The starting design was a helical minibinder of 88 residues, set against a DUF2188 domain-containing protein from Enterobacterales.

Target sequence: MFNENFLPPDPDNPGWVIAWGVVKSEKWDLAGVYGNQEDANAKAEEMGDDYQVHFGSHKLGTKDFIWND

Starting design: QRERRLRRAYEILLRMLAPVASPEKTAQIRSLVEQLMALRAIAERRPLTPAERERHRALMERLQEELRAALGDEGMREYYAKVENPNQ

Predicted complex (target, then binder):
Amino acid sequence: MFNENFLPPDPDNPGWVIAWGVVKSEKWDLAGVYGNQEDANAKAEEMGDDYQVHFGSHKLGTKDFIWND
Amino acid sequence: QRERRLRRAYEILLRMLAPVASPEKTAQIRSLVEQLMALRAIAERRPLTPAERERHRALMERLQEELRAALGDEGMREYYAKVENPNQ
């Protein structure tokens, strides 16, 4: 489970929470979700160049993450 | 746009908190959310300074501490259950 720190409920998607997600789009992987960009950036740096940080929404109990920036 | 969406999200969180936390704790948490949103509003216009980034981190840490204190183990489980199934 990724939702550790009281990530706030997504007002547009019941069951989802707003987060910065650390994602790899090719061969999809969600490495983590964070309540702030700085923690997500640190995780993406740890994971390597294949991972990017996006502001978006995470479905609790899954590896799903969506964004539309 | 991010700040506005986050503000809406935290209002939902605050509504979920109100029935289970004291009015004093709810007001304290709301104050932290407002300070956090002020920093997010700045961040939409320009990069935060190192001091502002540290303040943002400290506010997030404090908010987490206060939410845990307000909810306890049972309240935390109920919070996540309601987020996952908001009609329950």
């Amino acid at each position: 489970m990724f939702n550790e720190n009281f990530l706030p409920p997504d007002p547009d998607n019941p069951g989802w929470v707003i987060a910065w997600g650390v994602v790899k789009s090719e061969k999809w992987d969600l490495a983590g979700v964070y309540g702030n960009q700085e923690d997500a950036n640190a995780k993406a740096e740890e994971m390597g160049d294949d991972y990017q940080v996006h502001f978006g929404s995470h479905k609790l109990g899954t590896k799903d993450f969506i964004w539309n920036d | 746009q991010r700040e506005r969406r986050l503000r809406r999200a935290y209002e939902i969180l605050l509504r979920m908190l109100a029935p289970v936390a004291s009015p004093e704790k709810t007001a304290q948490i709301r104050s932290l959310v407002e300070q956090l949103m002020a920093l997010r509003a700045i961040a939409e216009r320009r990069p935060l300074t190192p001091a502002e980034r540290e303040r943002h981190r400290a506010l997030m840490e404090r908010l987490q501490e206060e939410l845990r204190a307000a909810l306890g183990d049972e309240g935390m489980r109920e919070y996540y259950a309601k987020v996952e199934n908001p009609n329950q």

Binder helix 1 lay along the target's P8 to D12 loop and reached the strand residues I18, W20 and F55. Helices 3 and 4 gathered around target F6, while helix 2 touched target W20. All structures and binding effects here are computed predictions, with no experiments behind them. Each design was compared with the baseline, the best design up to that point.

The first design was I12->Y/R40->T/Q64->T/Y79->M. Binder I12 had rested on target P9 and P11, R40 on W20, Q64 on N5 and F6, and Y79 on F6, with a hydrogen bond to the L7 backbone. Predicted affinity fell. The pose shifted, T40 had no steady partner, and M79 could not make the tyrosine's hydrogen bond. Binder R5 also lost its salt bridge to target D12, so the cost may have been spread across the interface.

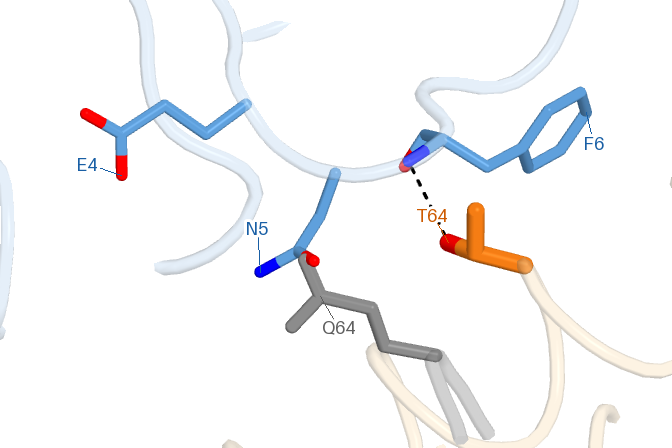
Q64->T beside target E4, N5 and F6, with the old side chain gray, the new one orange and target residues blue. Each close-up shows one of several predicted models, with close polar atoms joined by dashes; a bond that most other predictions lack is treated as absent in the text.

Next came R8->E/H56->D/Q64->R/E84->F. Binder R8 had touched target P11 and formed a salt bridge with D12, while H56 lay against N36, Q64 against N5 and F6, and E84 against target L60. This design was predicted to bind more weakly. E8 lost the bridge and only grazed P11. Adding acids opposite an acidic target probably hurt, though no swap was isolated.

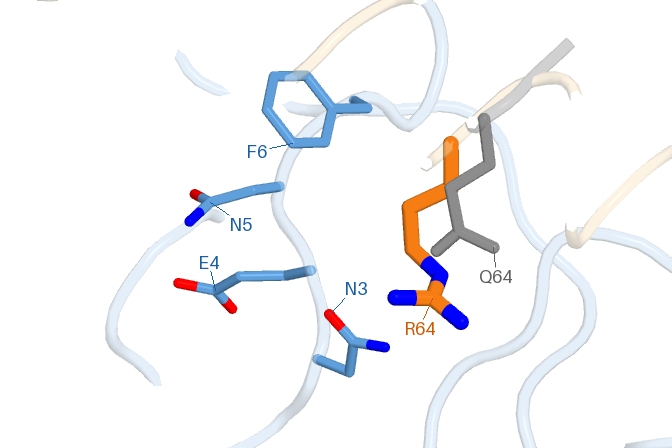
Q64->R with target N3, E4, N5 and F6.

In L6->A/R8->E/M60->Y/L67->S, the binder gave up a leucine lying on target I18, W20 and F55, the arginine paired with D12, a methionine on G35 and a leucine on F6. Predicted affinity was far lower, and no reliable pose emerged. Shrinking the leucines plausibly removed nonpolar cover from separate parts of the site.

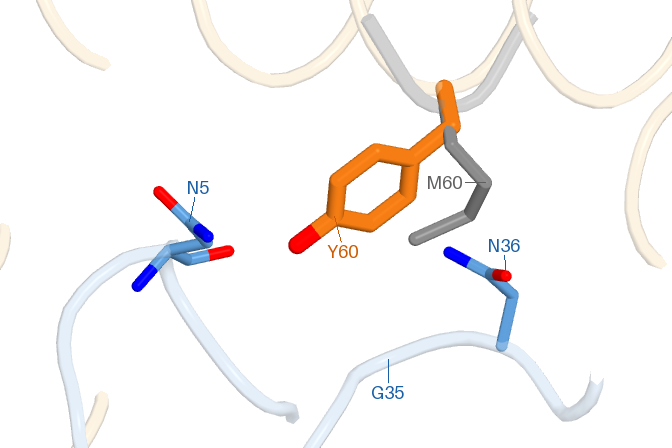
M60->Y laid onto the baseline pose, near target N5, G35 and N36.

R40->V/Q64->K replaced the binder's contact with target W20 from helix 2 and the glutamine against N5 and F6. Predicted affinity rose, and this became the baseline. K64 formed a salt bridge with target E4, binder H56 gained a hydrogen bond to E38, and V40 made no steady contact. The new charge pair is a likely reason, although the swaps were not separated.

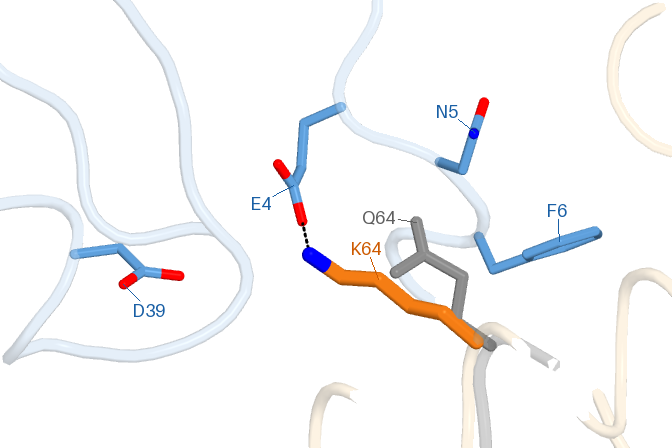
Q64->K with target E4, N5, F6 and D39.

M60->R was then tried alone, at a binder position that lay against target G35 and N36. The swap was predicted to be strongly deleterious. The binder adopted a different pose, in which R60 found no steady partner. On this background, a charged side chain apparently could not stand in for the methionine.

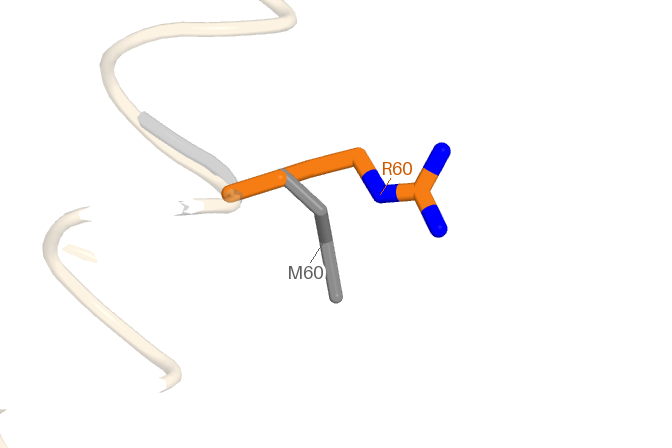
M60->R, with the old binder laid onto the new pose and no target residue close enough to draw.

K64->R/E84->F altered the binder lysine paired with target E4 and the glutamate resting on target L60. Predicted affinity dropped sharply, leaving no dependable pose. Arginine keeps the charge but has a broader tip, and phenylalanine adds a rigid ring, so either might have fitted poorly.

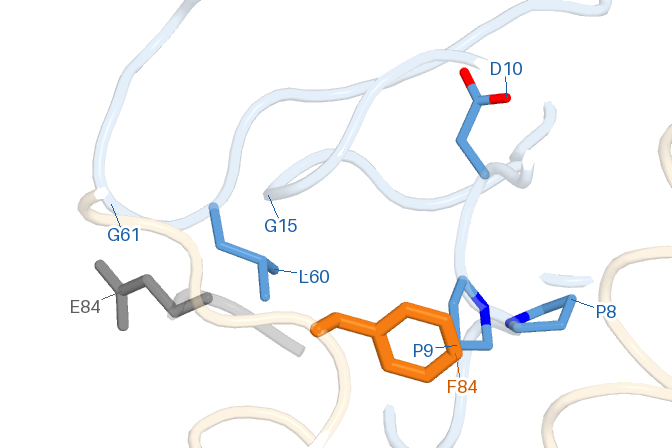
E84->F laid onto the baseline pose, near target P8, P9, D10, G15, L60 and G61.

The next design was L13->M/M16->L/M60->R/R68->A. Binder L13 had touched target P8, M16 had grazed P9, M60 had covered G35 and N36, and R68 had leaned on F6. It was predicted to bind more tightly, and all four swaps were carried forward. R60 now formed a salt bridge with target E4 and hydrogen bonds to the N5 and F6 backbone. M13 reached F6 as well as P8, and binder R53 paired with E38. Since M60->R alone had lowered predicted affinity, its value seemed to depend on its companions, perhaps because they let it settle against the target loop.

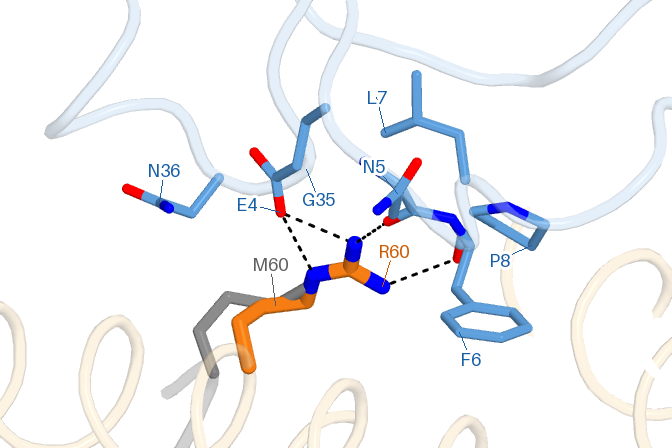
M60->R with target E4 through P8, G35 and N36.

A18->L/E44->M changed binder positions with no steady target contact. Predicted affinity was lower. Neither new side chain engaged the target, while binder R53 lost its bridge to E38 and R60 rearranged its contacts. Any effect was presumably indirect.

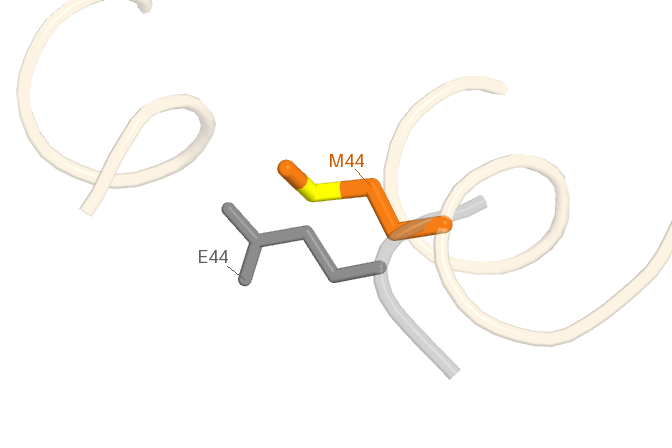
E44->M, with no target residue close enough to draw.

A9->T/Y10->R changed neighboring binder residues that both sat against target P8. Predicted affinity fell steeply, and no pose could be trusted. A proline ring favors close nonpolar partners, which a branched polar residue and a charged one may have failed to supply.

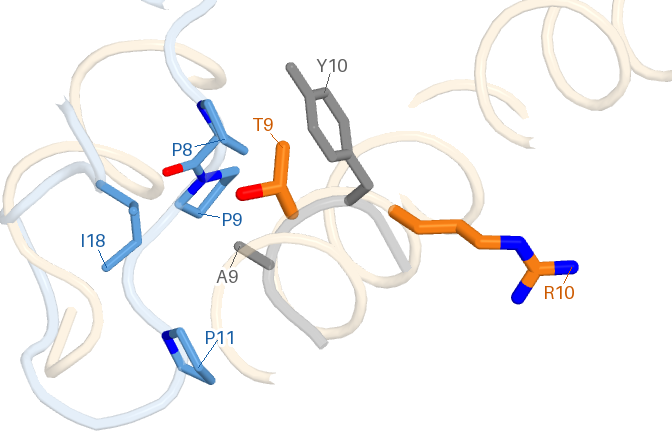
A9->T/Y10->R laid onto the baseline pose, near target P8, P9, P11 and I18.

P19->A replaced a helix 1 proline that had no lasting contact with the target. The swap was predicted to be neutral and was not kept. The alanine likewise stayed clear of the interface.

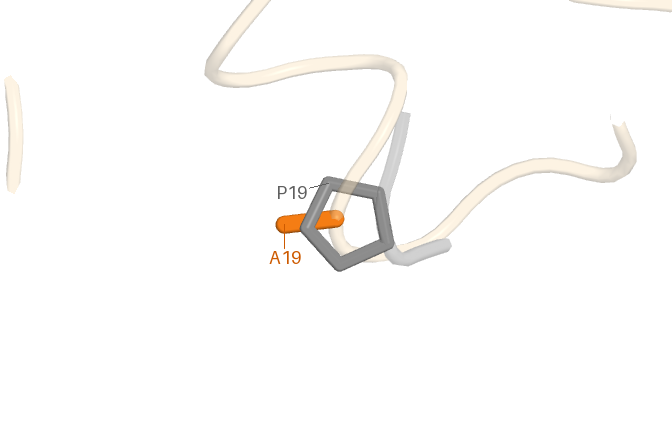
P19->A, with no target residue near enough to show.

E84->L changed the binder glutamate lying against target L60. Predicted affinity was essentially unchanged, so the baseline stayed. Leucine made the same contact, suggesting that neither charge nor extra hydrophobicity mattered much here.

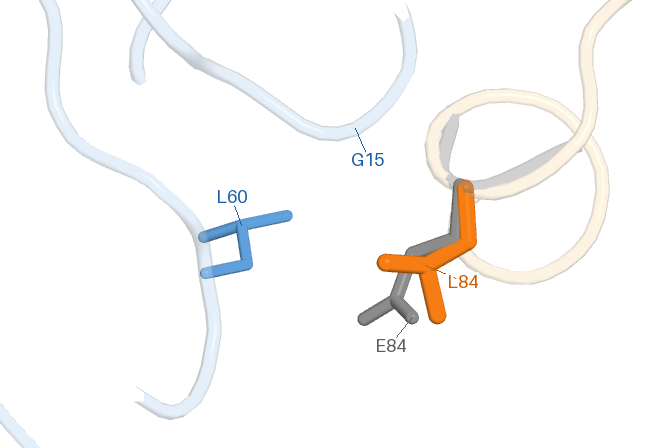
E84->L beside target G15 and L60.

In A38->D/R60->M/Y79->F/P86->L, binder A38 had been off the interface, R60 had held target E4 and the nearby backbone, Y79 had touched F6, and P86 had met P14. The design was predicted to bind much more weakly. The pose shifted, M60 only rested on F6, and F79 and L86 lost steady contact. Methionine cannot reproduce arginine's polar bonds, which probably contributed.

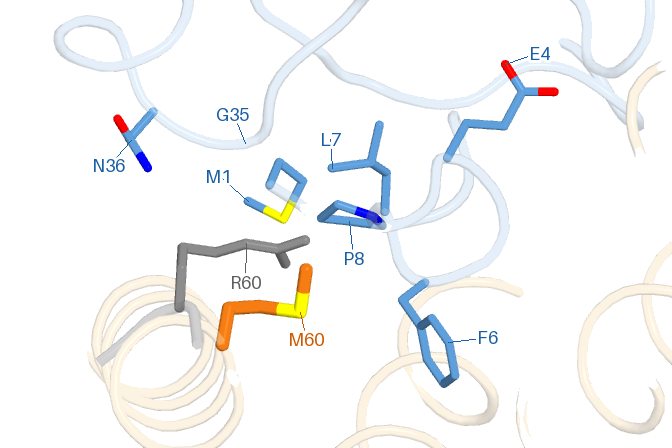
R60->M with target M1, E4, F6, L7, P8, G35 and N36.

S22->P altered a binder loop residue with no steady target partner. This swap was predicted to be beneficial and joined the baseline. P22 made no steady contact either, but binder R5 regained its bridge to target D12 and M13 reached P9. Proline may have stiffened the loop after helix 1, though the contacts do not establish that.

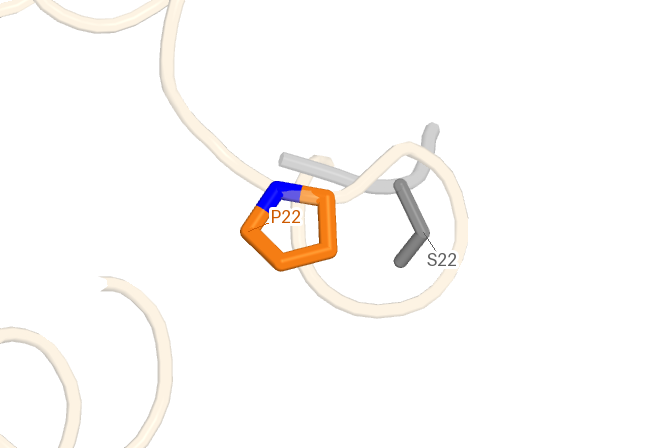
S22->P, with the old binder laid onto the new pose and no target residue close enough to draw.

A9->F/R60->Y/V83->Y/E84->Q followed. Binder A9 had sat on target P8, R60 had bonded to E4, N5 and F6, V83 had touched P9 and shared a backbone hydrogen bond with G15, and E84 had skimmed P14 and G15. Predicted affinity was much lower, with no credible pose. Large rings in place of alanine and valine may have crowded the prolines, on top of the lost arginine.

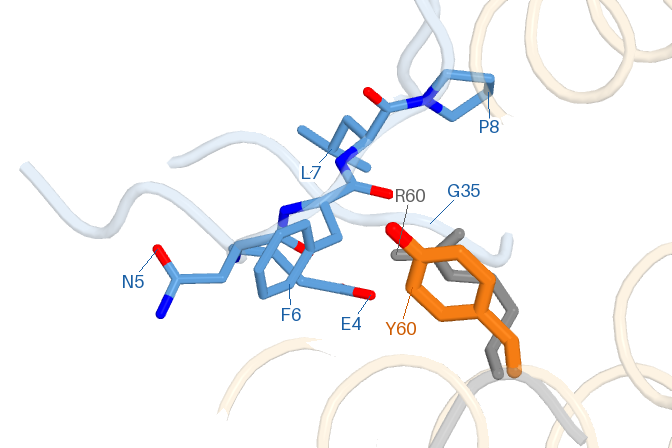
R60->Y laid onto the baseline pose, near target E4 through P8 and G35.

R5->K/R53->K/Y79->R/Y80->M changed the binder arginines paired with target D10 and D12 (R5) and E38 (R53), plus the tyrosines around F6, of which Y80 bonded to its backbone. Predicted affinity plunged. In a different pose, none of the new residues held a steady contact. The lysines preserved charge, but that was apparently not enough once the tyrosines were also gone.

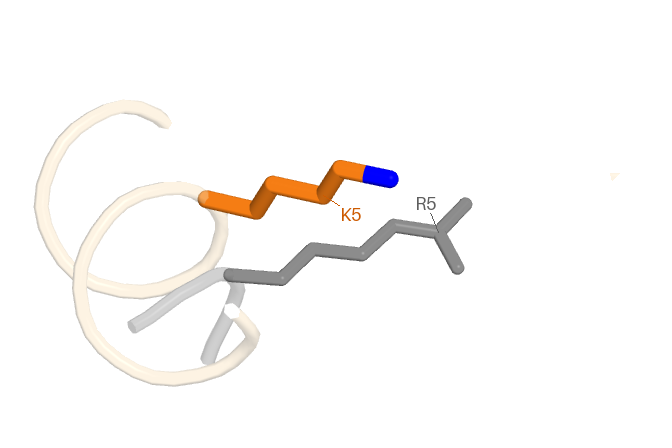
R5->K, with the old binder laid onto the new pose and no target residue close enough to draw.

R5->E/R60->M replaced the binder arginines facing target D10 and D12 on one side and E4 on the other. The pair was predicted to be highly deleterious. E5 merely brushed P11 and F55, and M60 hardly reached F6. Both salt-bridge sites were lost, and the glutamate was probably repelled by the aspartates.

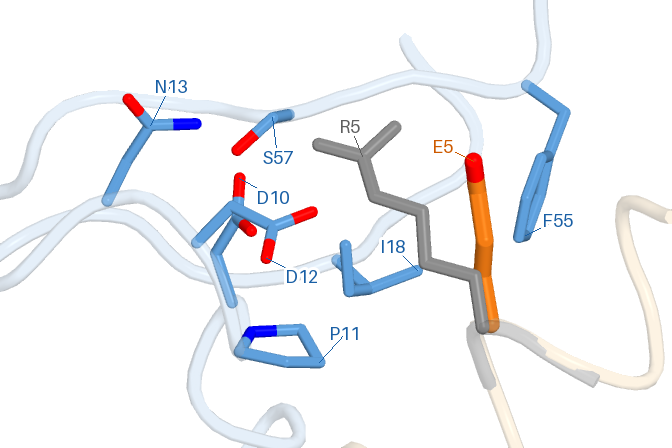
R5->E with target D10 through N13, I18, F55 and S57.

Before R2->L/Y10->W/R57->N/R60->L, binder R2 had lain on target F55 and Y10 on P8, while R57 had paired with D39 and R60 with E4. Predicted affinity fell a long way. L2 and W10 kept the old contacts, but N57 offered only a hydrogen bond to E38, and L60 of the binder simply touched N36. The loss of positive charge from helix 3 was a likely cause.

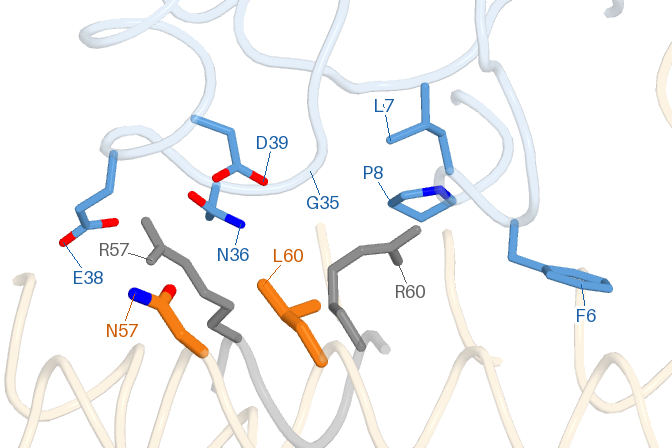
R60->L/R57->N with target F6, L7, P8, G35, N36, E38 and D39.

R8->E/I12->L/L14->I/L16->K stayed within helix 1, where R8 had paired with target D12, I12 had covered P9 and P11, L14 had no steady contact and L16 had grazed P9. The binder was predicted to bind far more weakly. L12 kept the proline contacts, but both E8 and the unchanged R5 lost their hold on D12. Charge reversal again looked costly, though it was never tested alone.

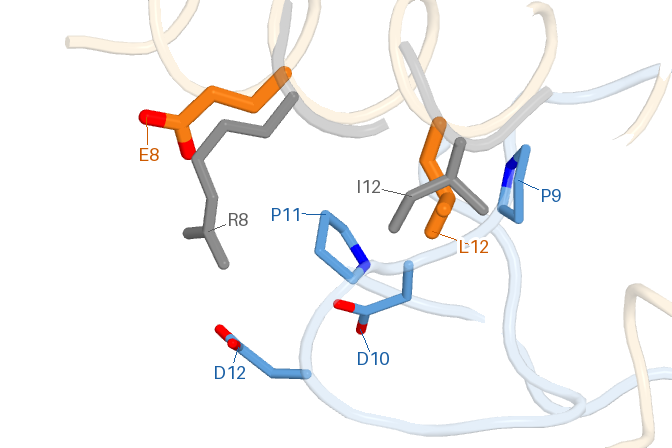
I12->L/R8->E with target P9, D10, P11 and D12.

R8->F/Y10->W/K64->Q/Y79->I replaced the binder's partners for target D12, P8, E4 and F6, respectively. Predicted affinity was far lower, and the pose was uncertain. Neither phenylalanine nor glutamine can form a salt bridge, which may explain part of the drop.

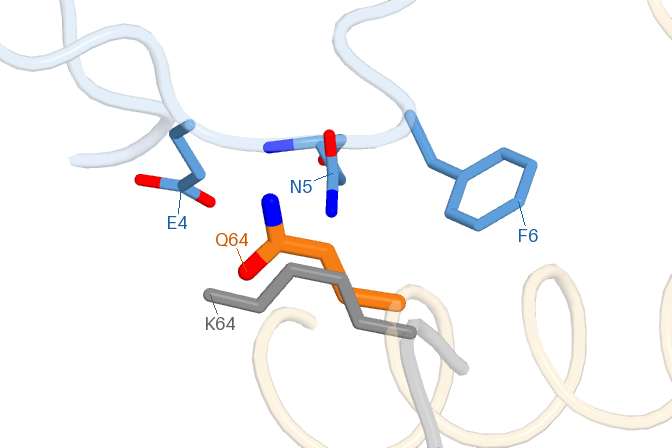
K64->Q laid onto the baseline pose, near target E4, N5 and F6.

The best design overall carried L13->M/M16->L/S22->P/R40->V/M60->R/Q64->K/R68->A. Its predicted affinity was far higher than at the start, and its interface was modelled with confidence.

Final design: QRERRLRRAYEIMLRLLAPVAPPEKTAQIRSLVEQLMALVAIAERRPLTPAERERHRALRERLKEELAAALGDEGMREYYAKVENPNQ

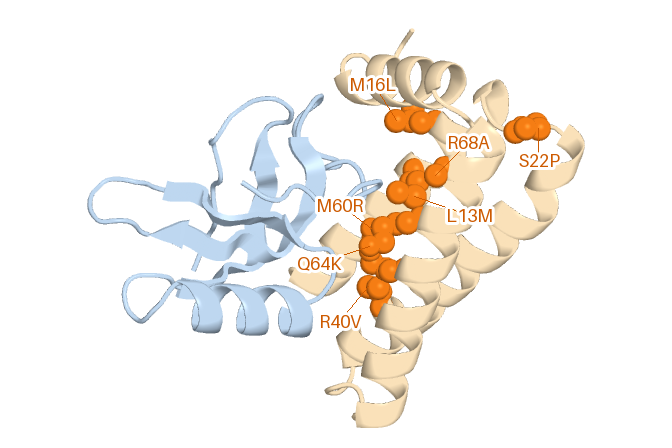
The final complex, with the target pale blue, the binder pale orange and side chains that differ from the start as orange spheres.

The predictions favor a binder that surrounds target F6 with nonpolar and aromatic side chains, here M13, L67, L71, M76 and Y79, while Y80 bonds to its backbone. The target's P8, P9 and P11 suit close nonpolar contact from binder A9, Y10, I12, M13 and V83, and binder L6 covers target I18 and F55. Around these patches, the favored partners are positive: binder R5 and R8 for target D10 and D12, R53 and R57 for E38 and D39, and R60 and K64 for E4, with R60 helping only in the right surroundings. A proline at binder position 22 is also favored, apparently indirectly.

The predictions argue against acids at binder positions 5 and 8, larger residues at 9, shrinking the interface leucines, and replacing Y79 or an established R60. Those warnings come from combined swaps, so they are firmer as a pattern than for any single position.